Designing an antibody Fv against a DUF5348 protein

The target is a DUF5348 domain-containing protein from Effusibacillus lacus, possibly just one domain of it.

Target sequence: MVNELRYRPSAKRWHAYRNGLYECPLHCGNLLAIQIGDGYFPCRLELDADWYVEIGETKLRLHPKTVYRAMLLF

Starting Fv: VH: QVQLVQSGAELKKPGSSVKVSCKASGYTFTDYWMNWVKQAPGQGLEWIGRINPNTGKTHYNQDFKDKATLTVDKSTNTAYMELSSLRSEDTAVYYCARQDPVLLDDWGQGTLVTVSS VL: DIQMTQSPSTLSASVGDRVTITCKASENINGVLSWYQQKPGKAPKLLIYGASKLQTGVPSRFSGSGSGTDFTLTISSLQPDDFATYYCGQIRGYLATFGQGTKVEVK

Predicted starting complex, target first:
Amino acid sequence: MVNELRYRPSAKRWHAYRNGLYECPLHCGNLLAIQIGDGYFPCRLELDADWYVEIGETKLRLHPKTVYRAMLLF
Amino acid sequence: QVQLVQSGAELKKPGSSVKVSCKASGYTFTDYWMNWVKQAPGQGLEWIGRINPNTGKTHYNQDFKDKATLTVDKSTNTAYMELSSLRSEDTAVYYCARQDPVLLDDWGQGTLVTVSS
Amino acid sequence: DIQMTQSPSTLSASVGDRVTITCKASENINGVLSWYQQKPGKAPKLLIYGASKLQTGVPSRFSGSGSGTDFTLTISSLQPDDFATYYCGQIRGYLATFGQGTKVEVK
Repeated sequence: MVNELRYRPSAKRWHAYRNGLYECPLHCGNLLAIQIGDGYFPCRLELDADWYVEIGETKLRLHPKTVYRAMLLF
Repeated sequence: QVQLVQSGAELKKPGSSVKVSCKASGYTFTDYWMNWVKQAPGQGLEWIGRINPNTGKTHYNQDFKDKATLTVDKSTNTAYMELSSLRSEDTAVYYCARQDPVLLDDWGQGTLVTVSS
Repeated sequence: DIQMTQSPSTLSASVGDRVTITCKASENINGVLSWYQQKPGKAPKLLIYGASKLQTGVPSRFSGSGSGTDFTLTISSLQPDDFATYYCGQIRGYLATFGQGTKVEVK
């Protein structure tokens, strides 16, 4: 149940793909489990100046050119 | 249909070791971490650790790092857990469970290991 | 490490009752909590993930809610098939932890 997350500059928004096929856009407040190294970390997607995920009390800014792997929880 | 089929019950003496197997079918074995969980009689679930079947990398619950050793055989789609220096408190049902990022979505039927003199 | 604390440990109920089980995480897990059902002699079975999403084939009388640290599993009208032990669980990073379980038994 893993998606590829890609930033779409024209939409100013992250989109979710599965096996290369577009699935849905992402929104503020969406719950995810994002992959960092060997682990998946439950987080909430947010937008303030830049897109980031909130993991517990830590904020991790998403880099627009990076493809992230995540499980969608919404 | 995902299936995890575990080896049969074991009766062991204190001080010996046991190796429990978990044969996976119905999915790509190397794509999912395999987890092991202990349930002592009348007790709850206790996570032991996990192994990446592709790389062999492991993570352990600290309480089990000197007790359990996790391995895989990619050619047979089988995960193994070896318990060493068996003691009576190791008597439990042991489960393998497939991890789908943050879920244990499929479980083996369990293997009873009984340690008695 | 994230500790998961369930309550109650044992719950006596009758068919038709509304049953509520709670689970508290020692840290914010952002709503990423699973509920498992286990019947005697059987492996645990995933019921609910992401705090509120039902696994395929799970009856709609089961529901989950909560966010942050406080979570509930509700059975709206208990059926004979629902007498079992229920566990909450979470995976964050590379570690998994479970609550101690709640046994739902015949009153």

The site combines strand residues, including A33, Y40, P42 and M71, with loop residues M1, V2, D38, L73 and F74. It is largely hydrophobic, with an acidic spot at D38. Binder residues carry H: or L: for the heavy or light chain, numbered sequentially along each, while target residues have no prefix.

All structures and binding effects here are computed from modelled interfaces, not measured. Each trial modifies the best design so far and is compared with it, and substitutions are dropped unless noted as kept.

Trial 1. When introduced into this binder, L:N28->L is predicted to impair binding. This CDR-L1 asparagine has no steady contact with the target, and the leucine variant cannot be placed reliably, so contacts do not explain the loss.

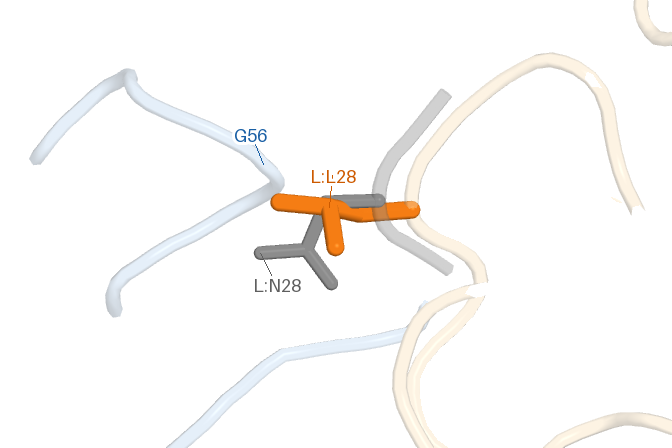
L:N28->L near target G56, with the old side chain gray, the new one orange and target residues blue. Each close-up shows one of several predicted models, with close polar atoms joined by dashes; a bond that most other predictions lack is treated as absent in the text.

Trial 2. Predicted binding after L:Y49->F is about the same. The framework tyrosine rests against M71, and phenylalanine keeps that contact while also reaching M1. The hydroxyl appears dispensable beside these nonpolar methionines.

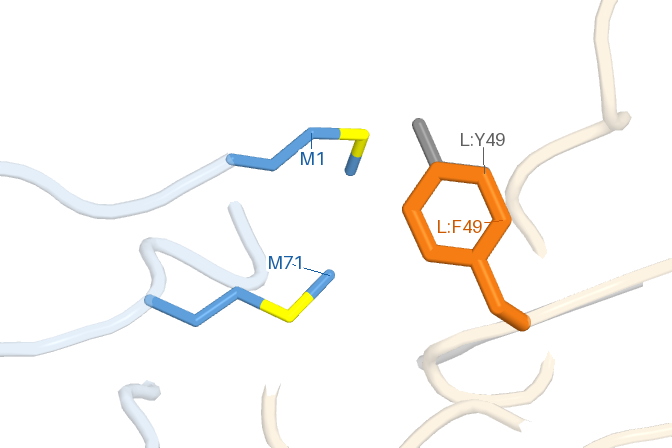
L:Y49->F with target M1 and M71.

Trial 3. L:N28->H seems to hurt binding in the model. Again no contact is there to lose, and the variant's pose is uncertain. Since both a nonpolar and a polar replacement fare worse, asparagine may help shape CDR-L1.

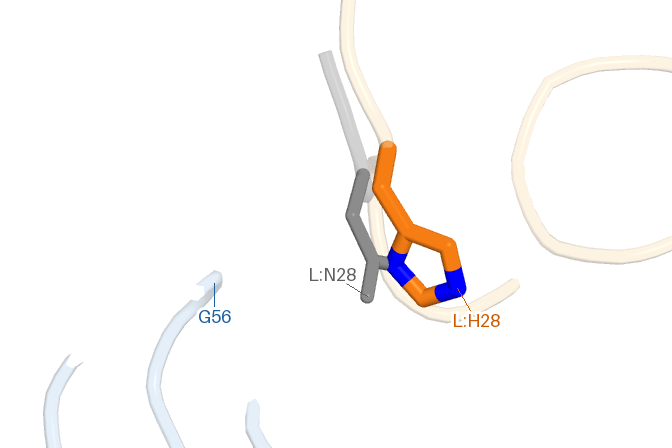
L:N28->H near target G56.

Trial 4. The variant with L:Y49->M and L:I91->M is predicted to associate less readily. Beforehand, L:Y49 lies against M71 and L:I91, in CDR-L3, grazes Y40 and P42. No dependable pose emerges with the flexible methionines, and neither can be blamed individually.

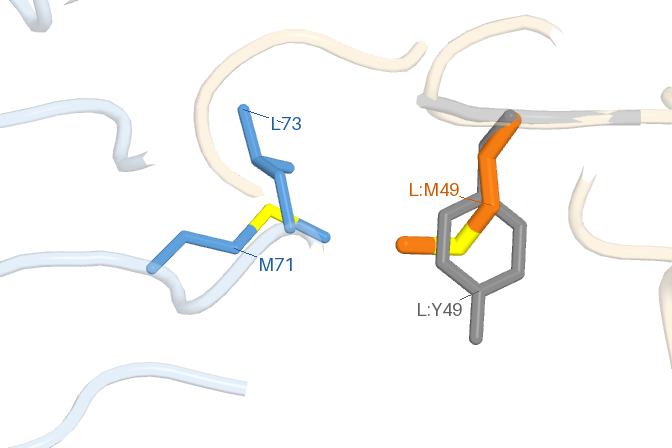
L:Y49->M with target M71 and L73.

Trial 5. L:Y49->Q leaves the modelled binder about as sticky as before. Glutamine only brushes M71, and L:K53 loses its packing on L73 and its hydrogen bond to the F74 backbone. This edge of the interface apparently tolerates looser contact.

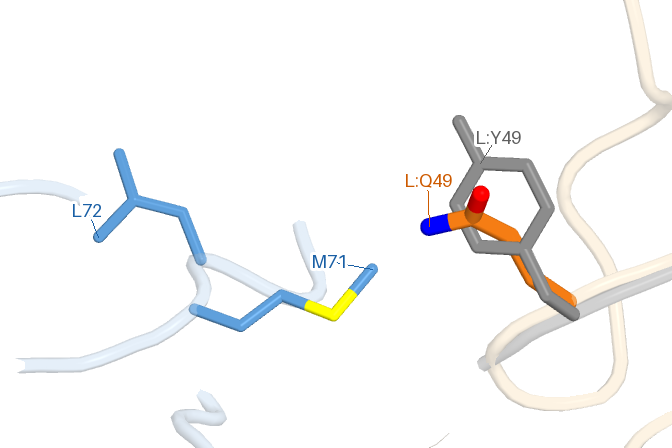
L:Y49->Q with target M71 and L72.

Trial 6. Introducing H:P101->I impairs predicted binding. The CDR-H3 proline nestles against V2, Y40 and M71, whereas the isoleucine variant finds no convincing pose. Hydrophobicity alone seems insufficient: proline's compact ring and constrained backbone may fit the loop to this patch.

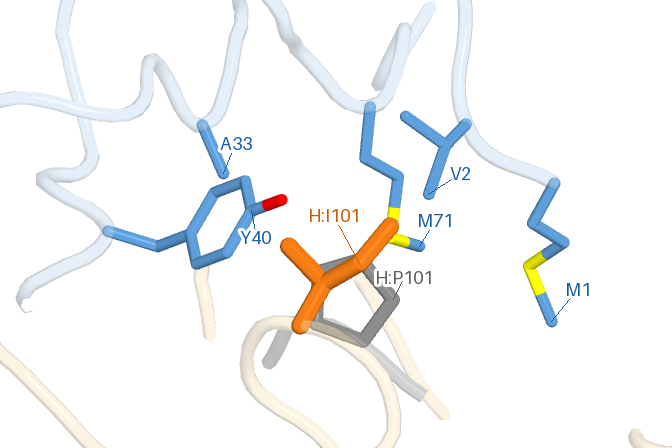
H:P101->I with target M1, V2, A33, Y40 and M71.

Trial 7. Binding after H:R50->K with L:I29->V is predicted to be weaker. The CDR-H2 arginine hydrogen-bonds to the D38 backbone, and the CDR-L1 isoleucine lightly touches P42. Both changes are conservative, yet the pose becomes uncertain, and their effects cannot be separated.

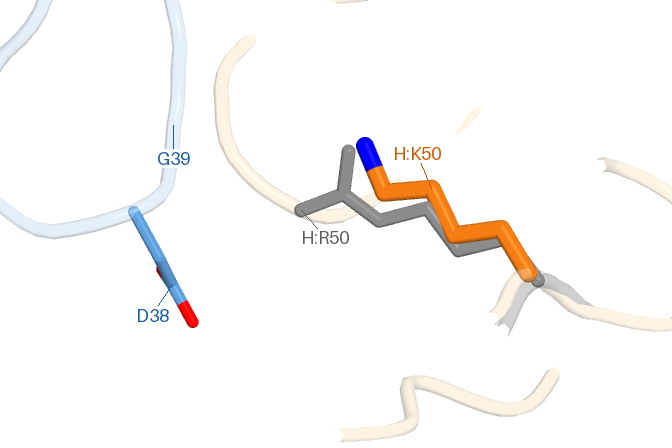
H:R50->K with target D38 and G39.

Trial 8. H:W33->E seems not to matter for modelled binding. The CDR-H1 tryptophan leans on D38, while glutamate hardly reaches it and H:H59 gains a hydrogen bond to it. That bond may offset the lost packing and the placement of one acid near another.

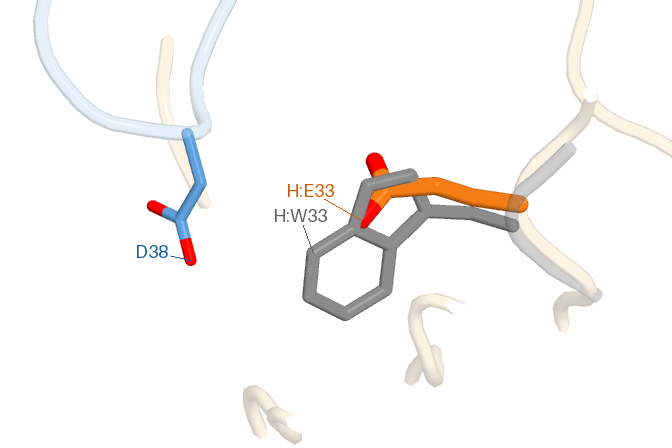
H:W33->E with target D38.

Trial 9. The L:Y94->V variant is predicted to associate more readily. The CDR-L3 tyrosine makes no consistent target contact, but valine packs against D38. A short, branched side chain probably fits beside this loop where the large ring does not. The substitution is kept in the new best design so far.

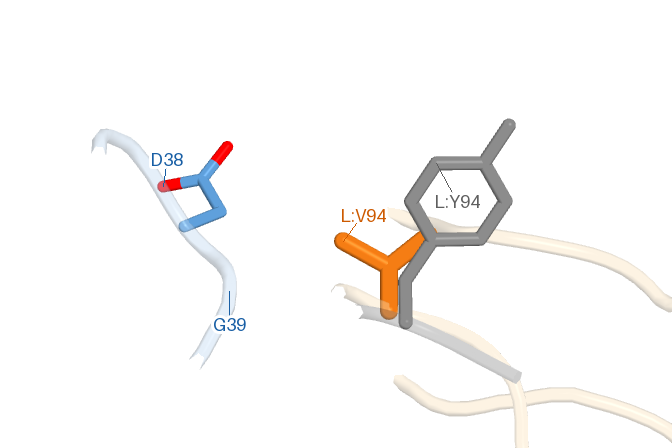
L:Y94->V with target D38 and G39.

Trial 10. Together, H:D100->G and L:G93->N render the binder far less sticky in the model. H:D100, in CDR-H3, touches M1 and hydrogen-bonds to its backbone, while L:G93, in CDR-L3, forms a backbone-to-backbone hydrogen bond with Y40. The variant has no reliable pose, and disturbing either anchor could be responsible.

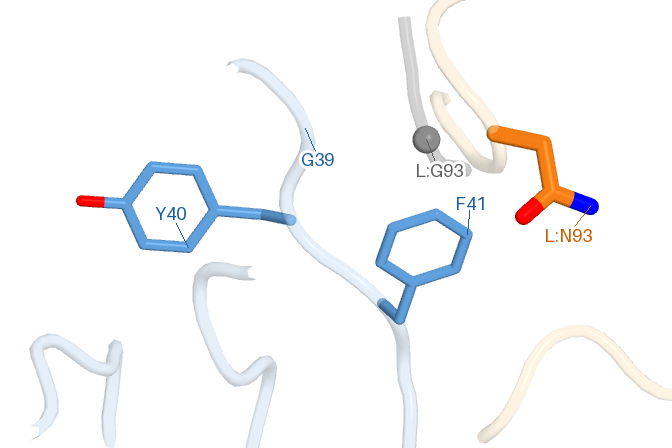
L:G93->N, laid onto the earlier design's pose, with target G39, Y40 and F41.

Trial 11. When introduced alone, L:G93->P is predicted to impair binding. Proline, which has no backbone NH, touches F41 but loses the hydrogen bond with Y40. The H:R50 bond to the D38 backbone also disappears, as does the packing of H:K57 and H:H59 on D38, suggesting that the disturbance spreads to the heavy chain.

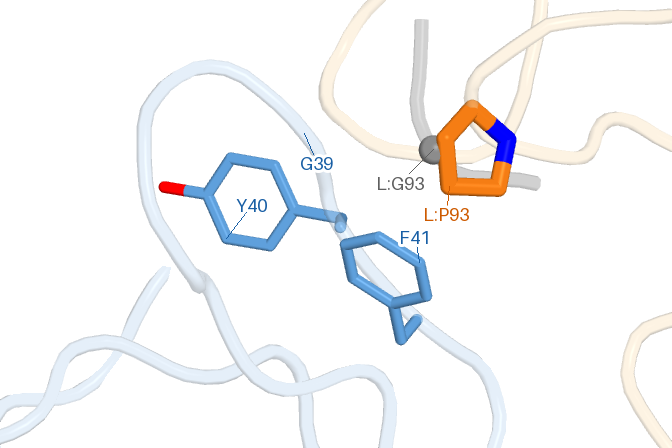
L:G93->P with target G39, Y40 and F41.

Trial 12. Predicted binding after L:G93->R is much weaker. Arginine retains the NH that proline lacks, yet the pose that paired glycine with Y40 is no longer found with confidence. The close backbone approach may leave little room for a side chain.

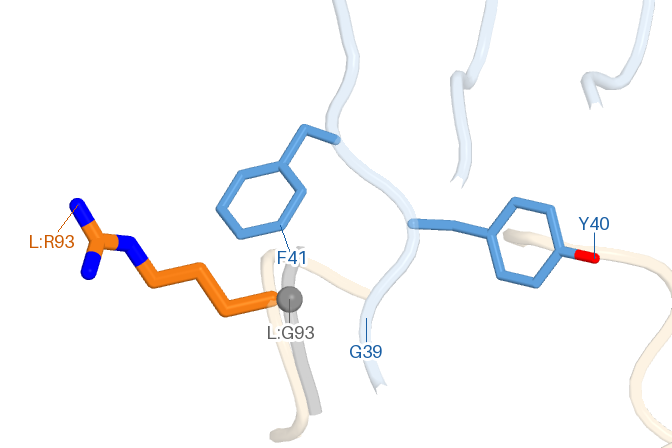
L:G93->R with target G39, Y40 and F41.

Trial 13. Combining H:R50->K with H:P101->R seems to hurt modelled binding. The original residues bond to the D38 backbone and pack on M1, V2, Y40 and M71, respectively, and the variant cannot be placed with confidence. A long, charged residue would suit that nonpolar patch poorly, although the lysine may also contribute.

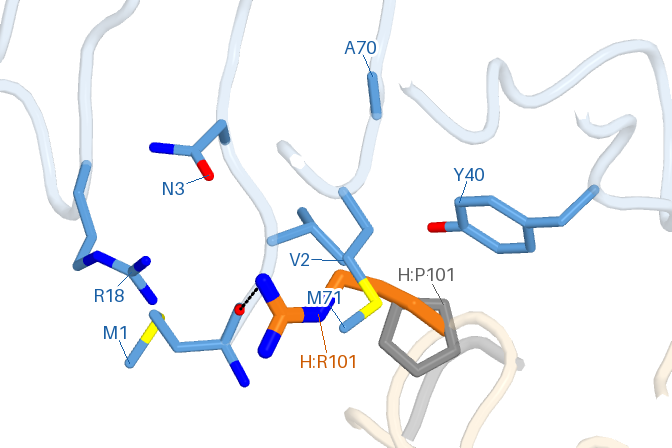
H:P101->R with target M1, V2, N3, R18, Y40, A70 and M71.

Trial 14. The L:G93->L variant is predicted to associate far less readily. Glycine's pairing with Y40 again gives way to an uncertain pose. Nonpolar leucine fares like charged arginine, which points to size or backbone geometry as the likely constraint.

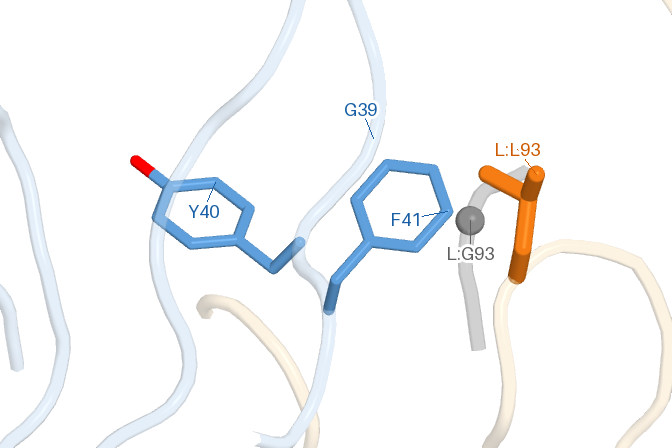
L:G93->L with target G39, Y40 and F41.

Trial 15. H:H59->L makes the modelled binder much less sticky. The CDR-H2 histidine sits against D38, and with leucine no trustworthy pose remains. A carboxylate probably prefers a polar neighbour able to donate a hydrogen bond, which leucine's side chain cannot do.

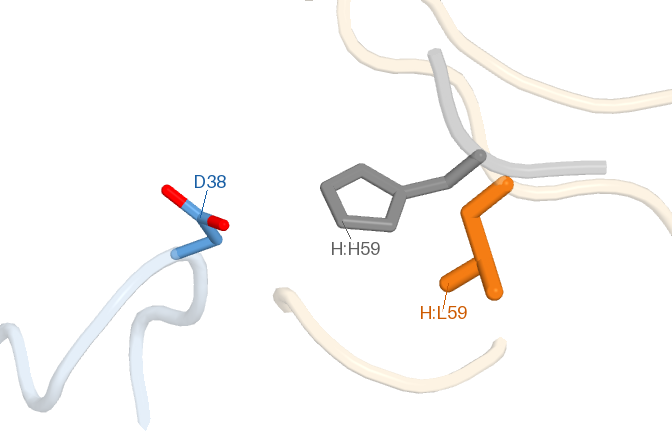
H:H59->L with target D38.

Trial 16. Introducing H:D100->E with L:N30->L improves predicted binding. Glutamate preserves aspartate's packing and backbone hydrogen bond at M1. In CDR-L1, leucine keeps asparagine's contacts with P42 and C43 and adds L31, while H:V102 loses a contact with Y40. Wider hydrophobic coverage is a plausible cause, though neither substitution is tested alone. Both are kept.

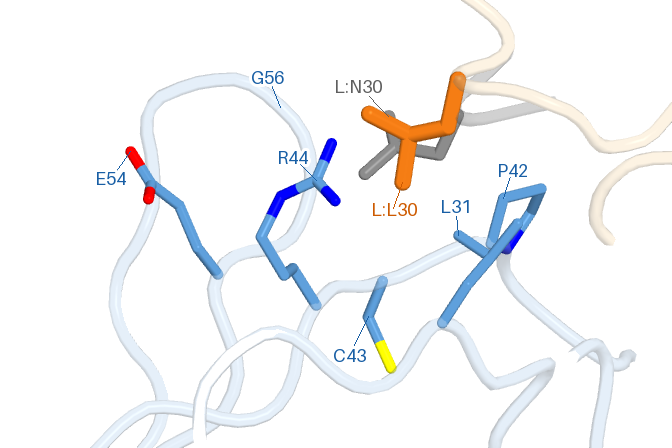
L:N30->L with target L31, P42, C43, R44, E54 and G56.

Trial 17. Binding after H:V102->I with L:A96->T is predicted to be weaker. In CDR-H3, valine packs on A33, whereas isoleucine meets M71 instead, and L:V32 loses contact with L73. Neither residue at L:96, in CDR-L3, steadily touches the target. The larger isoleucine may fit poorly over A33, but an indirect effect of threonine remains possible.

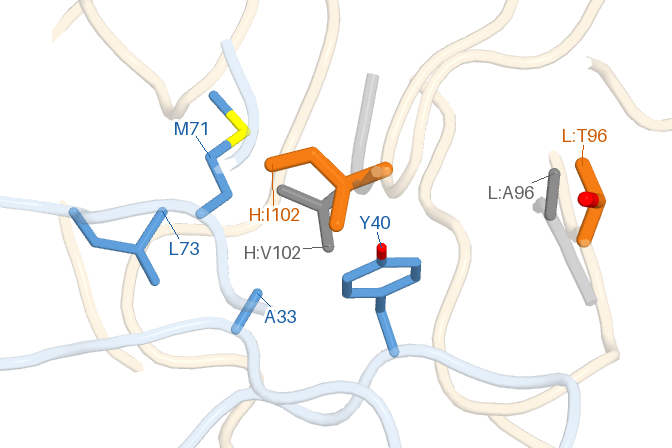
H:V102->I and L:A96->T with target A33, Y40, M71 and L73.

Trial 18. H:R50->P seems to help binding in the model. Arginine's hydrogen bond to the D38 backbone is lost and proline makes no lasting target contact, but H:H59 gains a hydrogen bond to D38. Removing the long side chain may let the histidine settle better. That bond also appears in trial 8 without a gain, so it is at most a partial explanation. The substitution is kept.

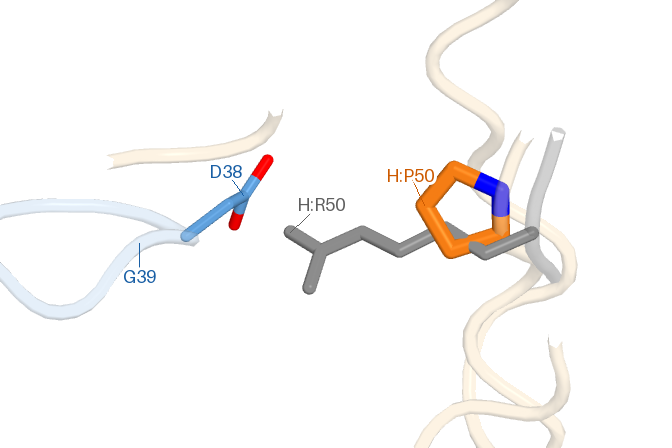
H:R50->P with target D38 and G39.

The best design overall carries H:R50->P, H:D100->E, L:N30->L and L:Y94->V. It is predicted to bind far better than the starting design, with moderate confidence in the modelled interface.

Final Fv: VH: QVQLVQSGAELKKPGSSVKVSCKASGYTFTDYWMNWVKQAPGQGLEWIGPINPNTGKTHYNQDFKDKATLTVDKSTNTAYMELSSLRSEDTAVYYCARQEPVLLDDWGQGTLVTVSS VL: DIQMTQSPSTLSASVGDRVTITCKASENILGVLSWYQQKPGKAPKLLIYGASKLQTGVPSRFSGSGSGTDFTLTISSLQPDDFATYYCGQIRGVLATFGQGTKVEVK

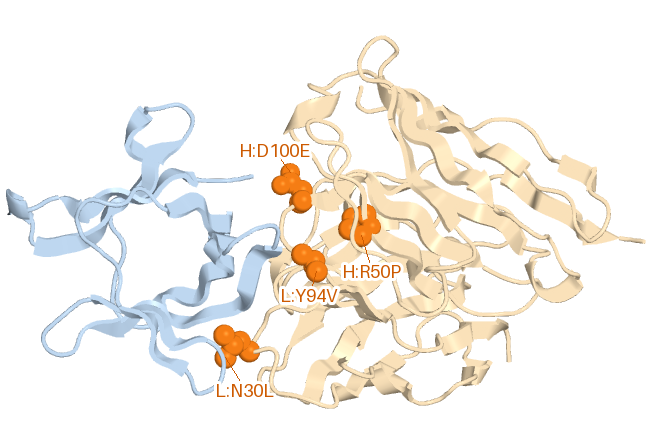
The whole final complex, with the target pale blue, the binder pale orange and side chains that differ from the start as orange spheres.

What does this target want? Along its strands, the predictions favor glycine at L:93, pairing with the Y40 backbone, and nonpolar cover for L31, P42 and C43 from leucine at L:30. Over V2, A33, Y40 and M71 they favor compact hydrophobic residues, H:P101 and H:V102, with glutamate at H:100 bonding to the M1 backbone.

Around D38, the predictions favor histidine at H:59 as a hydrogen-bond partner, the H:K57 salt bridge (never varied here), a small branched residue at L:94 and proline over arginine at H:50. L:49 and H:33 appear more forgiving. They argue against replacing L:G93, putting leucine at H:59, enlarging H:P101, or exchanging L:N28 for leucine or histidine, even though that asparagine makes no steady target contact.